# Design review: a nanobody against ribosomal protein uS8c

The target is the small ribosomal subunit protein uS8c from *Gnetum parvifolium*. Its site is built mostly from strands and loops, and mixes aliphatic and aromatic side chains with several basic ones.

Target sequence: MDTITNLITSIKNAYMVKKQTVRVNATRINENFGRILLQEGFIRNIREHKDGQKFFLIFTLKYRKRGEKIITLKRISRPGWRIYSDFPKIPKVLGGMGIVILFTSQGIMTDREARKKKIGGELLCFVW

Starting nanobody (VHH), 112 residues: EVQLVESGGGLVQAGGSLRLSCVASGITISDDILAWYRQPPGNERDWVATIVEDITKYADSVKGRFTVSRDNAKNTLYLQMNSLEPEDTATYYCWDLDYNIWGQGTLVTVSS

The predicted pose of the binder on its target:
Amino acid sequence: MDTITNLITSIKNAYMVKKQTVRVNATRINENFGRILLQEGFIRNIREHKDGQKFFLIFTLKYRKRGEKIITLKRISRPGWRIYSDFPKIPKVLGGMGIVILFTSQGIMTDREARKKKIGGELLCFVW
Amino acid sequence: EVQLVESGGGLVQAGGSLRLSCVASGITISDDILAWYRQPPGNERDWVATIVEDITKYADSVKGRFTVSRDNAKNTLYLQMNSLEPEDTATYYCWDLDYNIWGQGTLVTVSS
Repeated sequence: MDTITNLITSIKNAYMVKKQTVRVNATRINENFGRILLQEGFIRNIREHKDGQKFFLIFTLKYRKRGEKIITLKRISRPGWRIYSDFPKIPKVLGGMGIVILFTSQGIMTDREARKKKIGGELLCFVW
Repeated sequence: EVQLVESGGGLVQAGGSLRLSCVASGITISDDILAWYRQPPGNERDWVATIVEDITKYADSVKGRFTVSRDNAKNTLYLQMNSLEPEDTATYYCWDLDYNIWGQGTLVTVSS
């Protein structure tokens, strides 16, 4: 979970200073999380970047027409208090306009995917 | 122990008003993502309204008639329901996403 917290913080900080991109380590978790953000339309692009022997992911951030951020991220589960849900108890938040990202036995996925697969997991983050 | 407790339900005639309360204990809800849902008799639980920070959102069926709010000093979520219709008859639940907990519900019956 330290990896997810670091990722969320990196994205929030990049938005706060109005960066066009954010660079994160090329881990499976960061890639899967970033892929969800891309699929859901919260970021514009993901590309790989090699710096020396190390690989990084570059997320291209989205902003509204007036430079306002398009995305808000809030961590749900935290090291001192983990938050879980069984499959049938994950309701749509904001009438379906936001997403909850879960860590499940089958990997990181959205509340929509978890519902479809009929599995529960740890509630990592709400994105809206 | 962490609890959400709804109250304020009852029987009301069409066109009437009710204010529902959801009191939280064991947690502080001031920064939480909070929502109201309702379950009409014999039906699934439907989303009614959400409050996040200063942003509120409503289902189309209640927009303009219902108002969600919170009082951080009382650790309480509210739903003001005006111009009630028989179709609003349901058990109303509050939900806190940050802890993924539900209240036990309060029944609202709107008679014609």

Numbering runs sequentially along each chain and follows no antibody scheme. However plausible, all structures and binding effects here are computed, not measured.

In the starting model, CDR3 reaches from target K74 and W81 to P91, V93 and F126. CDR1 also meets target K74 and F126, CDR2 meets L94 and W128, and framework residues line the target loop from P91 to G95. Each mutant is made from, and compared with, the best design so far, called the incumbent.

## W95I and L97M

In CDR3, W95 rests against target P91 and V93, and L97 against target I76, V93, V100 and F126. In the W95I/L97M mutant, the binder's predicted hold on the target is weaker, so the starting design stays.

I95 only grazes target P91, and binder Y37 loses its contact with that proline. M97 reaches target P91, V93 and F126 but leaves I76 and V100. Both replacements are hydrophobic, which suggests that shape matters here too.

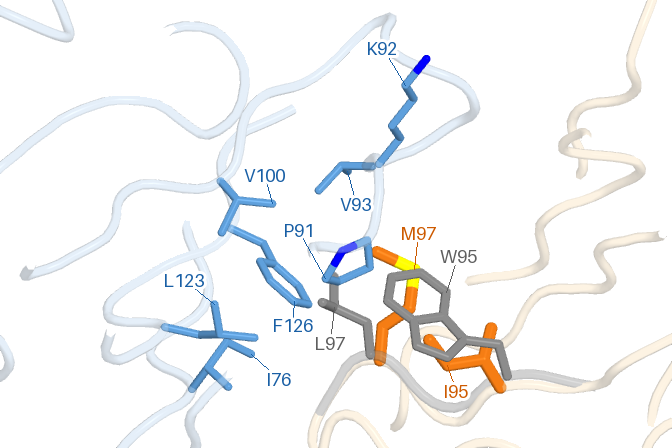
W95I and L97M, with old side chains in gray, new ones in orange and target residues, including I76, P91, V93 and F126, in blue. Each close-up shows one of several predicted models, with close polar atoms joined by dashes; the text follows the consensus of the predictions, so the two can differ.

## D32T and L97N

D32 in CDR1 only brushes target K74, while L97 occupies the hydrophobic patch around target I76 and F126. With D32T and L97N, predicted affinity is far lower than the incumbent's, and the pair is dropped.

The mutant cannot be placed reliably on the target. A polar amide among nonpolar side chains is a likely cause, though D32T may contribute.

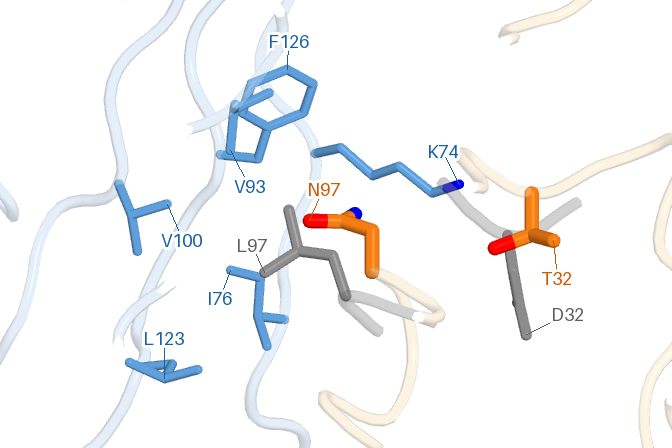
L97N and D32T beside target K74, I76, V93, V100 and F126.

## I55Q and Y99F

I55 in CDR2 has marginal contact with target W128, and Y99 in CDR3 lies against target W81. Together, I55Q and Y99F are predicted to enhance affinity, and this mutant becomes the incumbent.

F99 keeps the W81 contact, although binder V2 loses it, and Q55 just skims target M97 and W128. The tyrosine hydroxyl appears dispensable, but the contacts do not explain the gain or assign it to either substitution.

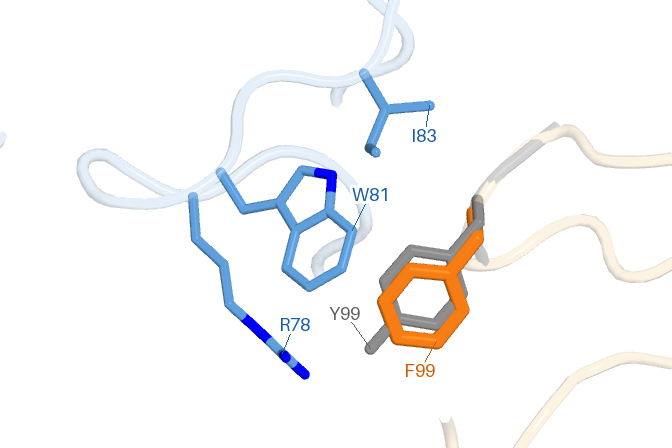
Y99F beside target R78, W81 and I83.

## E53Y and L97A

In the incumbent, E53 of CDR2 touches target W128, and L97 touches target I76, V100 and F126. Introducing E53Y with L97A greatly weakens computed affinity, and neither is kept.

No dependable binding arrangement emerges. Alanine is probably too short to fill the leucine's space, though the new tyrosine's effect cannot be separated out.

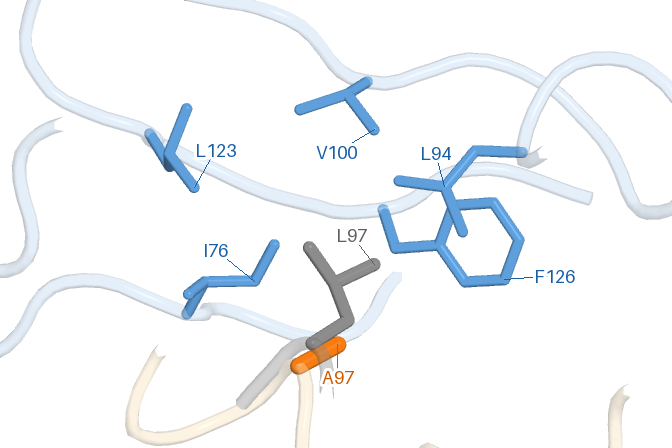
L97A among target I76, V100, L123 and F126.

## V52F and F99H

V52 in CDR2 contacts target W128, and F99 contacts target W81. In the V52F/F99H mutant, the modelled hold on the target is weaker, and the incumbent stands.

Both new rings keep those partners, while binder Q55 gains contact with target W128 and binder N100 a hydrogen bond to target S85. These contacts do not account for the decline. Histidine may be too polar a partner for W81, or phenylalanine too rigid at 52.

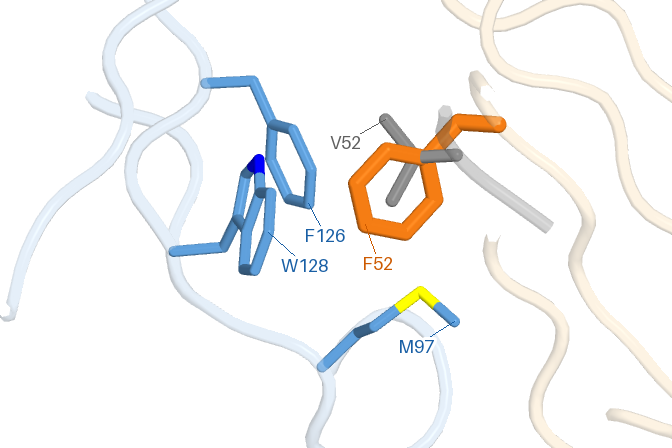
V52F beside target M97, F126 and W128.

## V52M and N100H

V52 lies against target W128, while N100 in CDR3 touches target L123 and hydrogen-bonds to the backbone of target Y84. With V52M and N100H, predicted affinity is higher than the incumbent's, and both are carried forward.

H100 gives up the Y84 bond, forms one to target S85, and fits against target I83, S85, K89, I90 and L123. Binder W102 gains a hydrogen bond to the backbone of target K89, and binder K57 shifts from target M97 to L94. M52 only grazes L94 in this model, so the histidine's broader fit is the likelier explanation, though it is not tested alone.

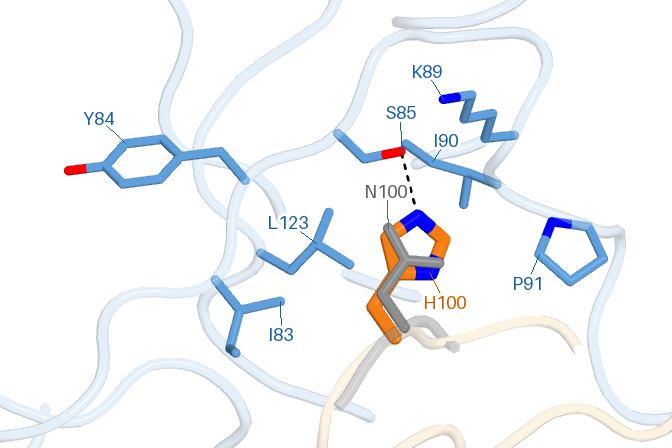
N100H among target I83, Y84, S85, K89, I90 and L123.

## F99L and H100Y

F99 sits against target W81, and H100 in the niche around target S85, I90 and L123. F99L with H100Y is predicted to reduce affinity sharply, so the incumbent remains.

The modelled complex is too uncertain to read. Leucine lacks a flat aromatic face for W81, and tyrosine may be too long for the niche; either could be responsible.

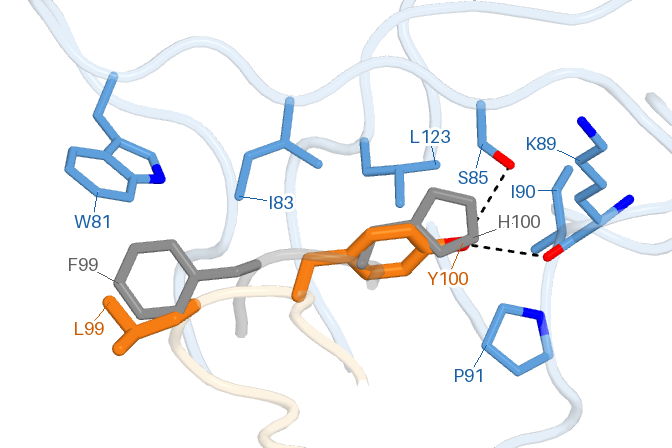
H100Y and F99L with target W81, I83, S85, I90 and L123.

## I33E and K57I

I33 in CDR1 contacts target K74 and F126, and K57 in CDR2 lies along target L94. Combining I33E and K57I severely weakens predicted affinity, and both are discarded.

The binder finds no convincing placement. Glutamate could in principle pair with K74, but burying its charge against F126 may cost more than that pairing returns. The share due to K57I is unknown.

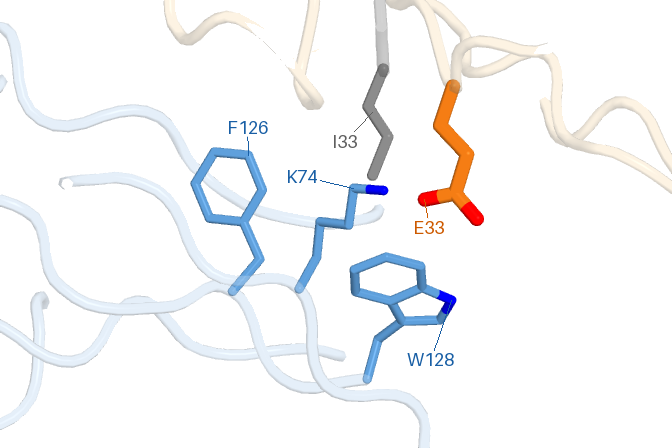
I33E beside target K74, F126 and W128.

## F99Y and H100N

These substitutions restore the starting residues where F99 meets target W81 and H100 fills the niche by target S85. In this mutant, the binder's computed hold is much weaker, and the incumbent is retained.

Y99 still touches W81. N100 returns to the target Y84 backbone and keeps L123, but the histidine's wider contacts vanish, as does the bond from binder W102 to target K89. The mutant still carries I55Q and V52M, so the F99/H100 pair appears important to the earlier gains.

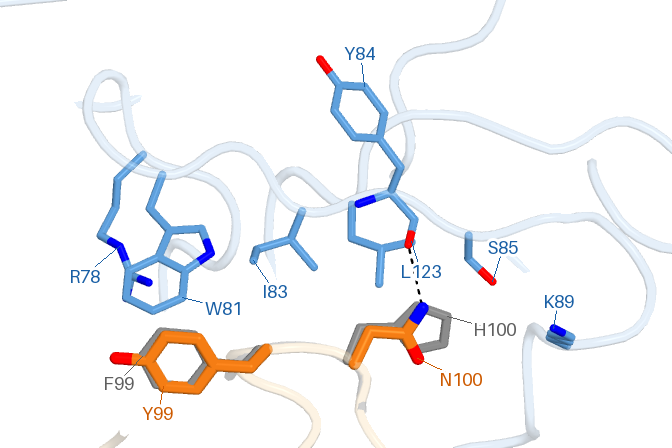
H100N and F99Y with target W81, Y84, S85, K89 and L123.

## Q55W and F99Q

Q55 now rests on target W128, and F99 on target W81. For the Q55W/F99Q mutant, expected affinity is far below the incumbent's, and it is set aside.

There is no trustworthy structure to inspect. Glutamine is plausibly a poor substitute for a nonpolar ring against W81, although a bulky tryptophan at 55 could also interfere.

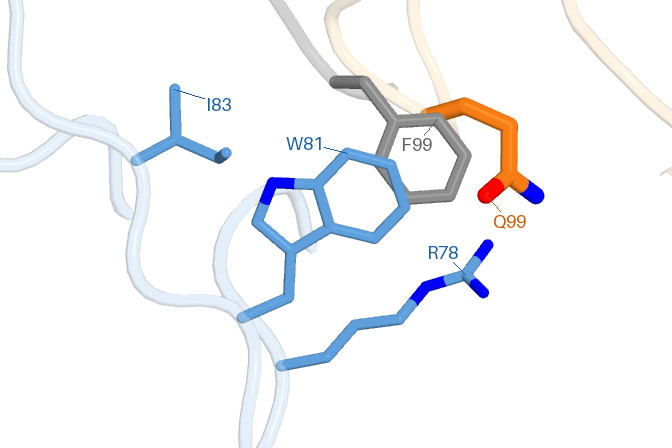
F99Q near target R78, W81 and I83.

## H100W

H100 hydrogen-bonds to target S85 and also touches target I83, K89, I90 and L123. H100W alone is predicted to reduce affinity greatly, so histidine stays.

W100 contacts target I76, I83, I90, P91 and L123 but loses S85 and K89. Binder L97 shifts from target I76 to V93, and binder W102 loses its bond to K89. A new backbone hydrogen bond between binder D98 and target R78 evidently does not compensate. The niche seems to suit a compact polar ring better than added hydrophobic bulk.

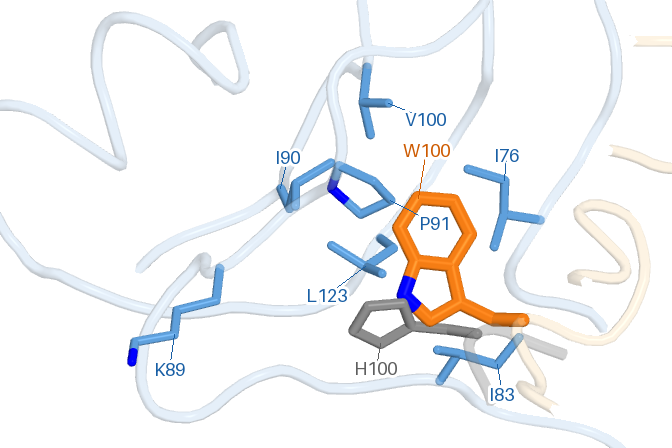
H100W among target I76, I83, K89, I90, P91 and L123.

## F99M

Here only the binder's phenyl ring against target W81 is replaced, by a flexible thioether chain. F99M weakens predicted affinity by a wide margin and is not adopted.

The model gives no reliable binding geometry. Since methionine is also nonpolar, hydrophobicity alone appears insufficient at 99.

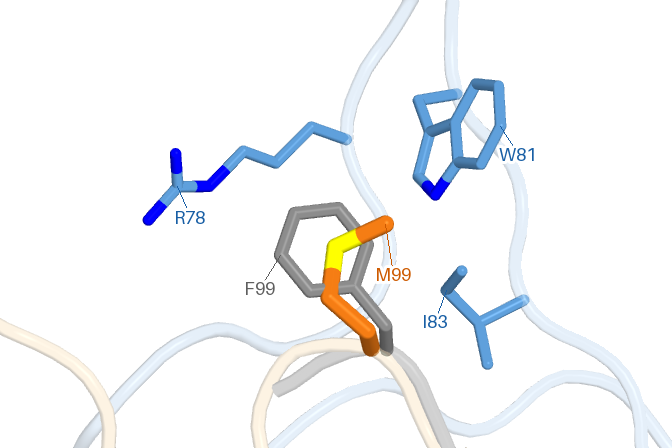
F99M alongside target R78, W81 and I83.

## I33V and L97Q

I33 touches target K74, L97 touches target I76, and both meet target F126. In the I33V/L97Q mutant, the predicted hold is far weaker, leaving the incumbent in place.

How this mutant would sit is unresolved. Glutamine, like asparagine earlier, brings an amide to a nonpolar patch, and the shorter valine may further uncover F126.

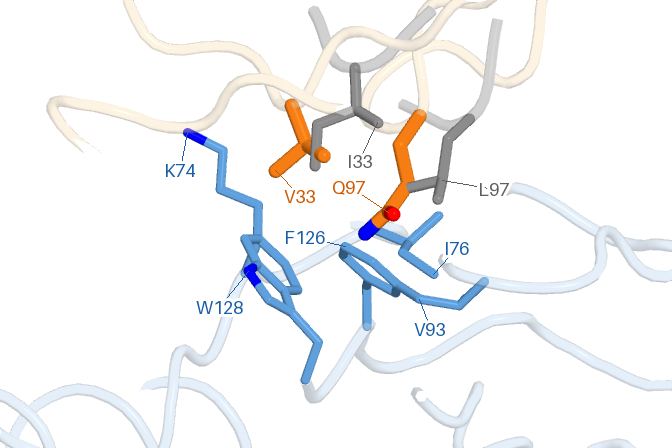
L97Q and I33V with target K74, I76, V93 and F126.

## F99A

This substitution cuts the side chain facing target W81 down to a methyl group. Computed affinity for F99A is far lower than for the incumbent, which keeps its phenylalanine.

No credible complex is obtained. With nothing else changed, the result suggests that the ring is an important anchor for CDR3.

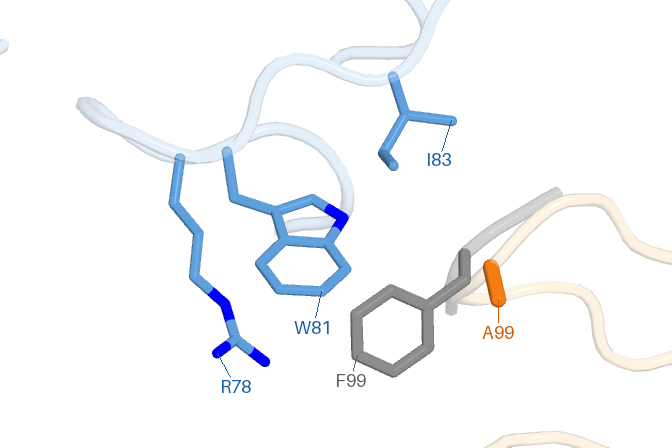
F99A next to target R78, W81 and I83.

## W95M and D98F

In CDR3, W95 covers target P91 and V93, while D98 lies against target K74 and forms a salt bridge with it. W95M with D98F is predicted to reduce affinity steeply, and neither is retained.

The binder's position is left uncertain. Losing the charge pair, the broad ring over the proline, or both could explain the result.

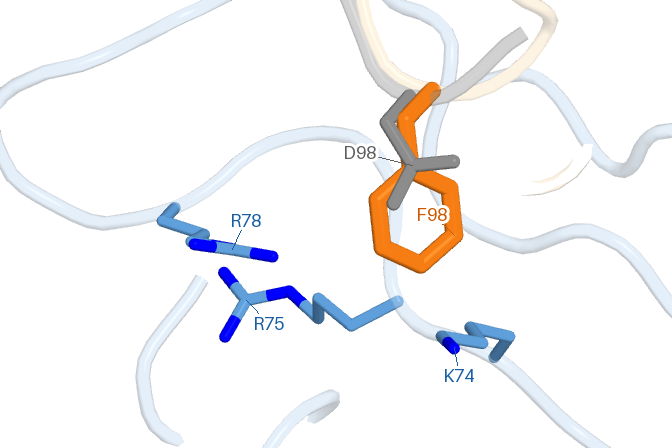
D98F beside target K74, R75 and R78.

## K57F

K57 in CDR2 touches target L94. K57F improves predicted affinity and joins the incumbent.

F57 keeps L94 and also reaches target W128. Binder M52 gains target F126 and binder L97 gains target V93, while binder W47 loses target M97. A phenyl ring probably covers this nonpolar surface better than a chain ending in a charge, and here the gain belongs to a single substitution.

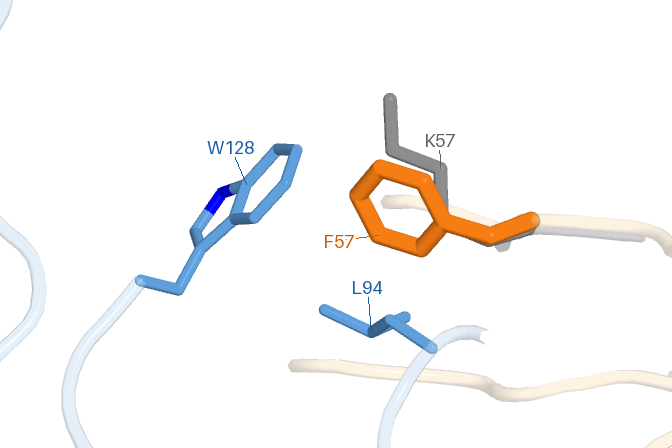
K57F with target L94 and W128.

## F99H and H100N

F99 still faces target W81, and H100 the niche around target S85. In the F99H/H100N mutant, the modelled hold is weaker, and the incumbent is unchanged.

H99 stays on W81, while N100 is confined to target L123 and the Y84 backbone. Binder V2, back against W81 in the incumbent, loses that contact, and binder D98 loses its packing against target K74. The less completely filled niche is a plausible cause, possibly along with the more polar ring at 99.

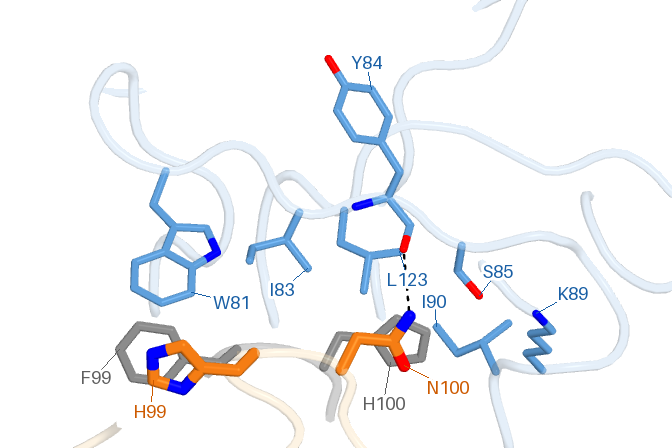
H100N and F99H with target W81, Y84, S85, I90 and L123.

## G26M and F99P

G26 in CDR1 has no consistent target contact, whereas F99 lies on target W81. Pairing G26M with F99P greatly weakens expected affinity, and the mutant is dropped.

M26 likewise finds no lasting partner, and P99 only brushes target W81 and I83. Binder V2 loses W81, and binder W95 and L97 lose target V93, although binder D98 gains a salt bridge to target R78. Proline removes the aromatic face and may also distort CDR3.

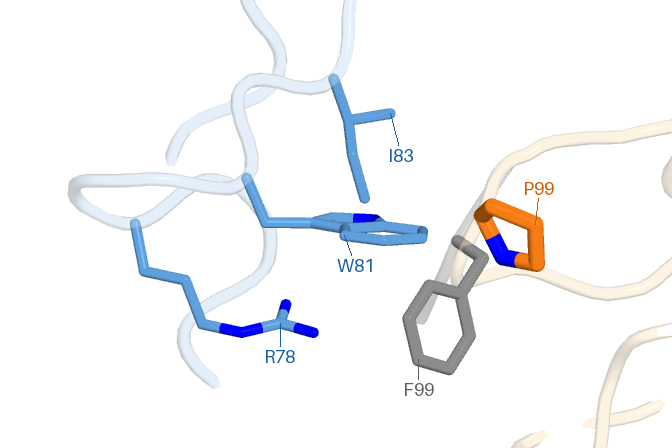
F99P near target R78, W81 and I83.

## The resulting design: V52M, I55Q, K57F, Y99F and N100H

The best design overall is the incumbent established by K57F. It is predicted to bind far better than the starting nanobody, and its interface is modelled with confidence.

Final sequence: EVQLVESGGGLVQAGGSLRLSCVASGITISDDILAWYRQPPGNERDWVATIMEDQTFYADSVKGRFTVSRDNAKNTLYLQMNSLEPEDTATYYCWDLDFHIWGQGTLVTVSS

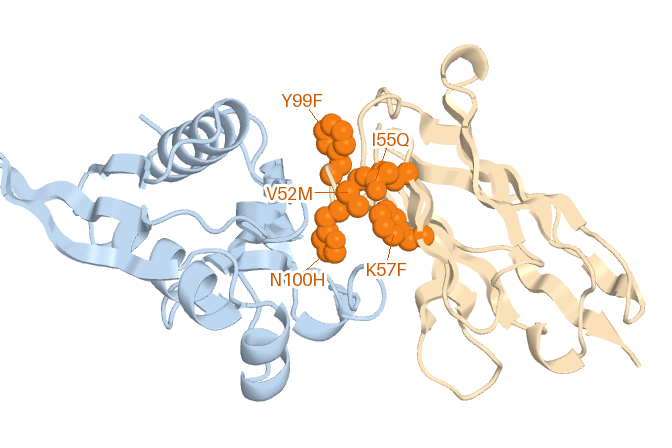
The whole final complex, with the target in pale blue, the binder in pale orange and side chains that differ from the start as orange spheres.

## What this target wants from a binder

In CDR3, the predictions favor phenylalanine at 99 against target W81, and histidine at 100, hydrogen-bonded to target S85 in the niche lined by I83, K89, I90 and L123. Tyrosine and histidine at 99 can keep the W81 contact but appear only in less favored designs. In CDR2, the predictions favor an aromatic ring at 57 over target L94 and W128. Binder M52 ends up against target L94, F126 and W128, though neither it nor Q55 has a separately established benefit.

The favored interface also retains binder L97 and I33 as aliphatic partners for target F126, binder W95 over target P91 and V93, and the acidic binder D98 paired with target K74. Evidence for these comes only from paired substitutions. Framework Y37, W47 and W102 line the target's K89 to G95 stretch and remain untested.

The predictions argue most directly against nonaromatic residues at binder position 99 and oversized rings at 100. More tentatively, they argue against small or polar side chains at 97, a charge at 33, and giving up the tryptophan at 95 or the acid at 98.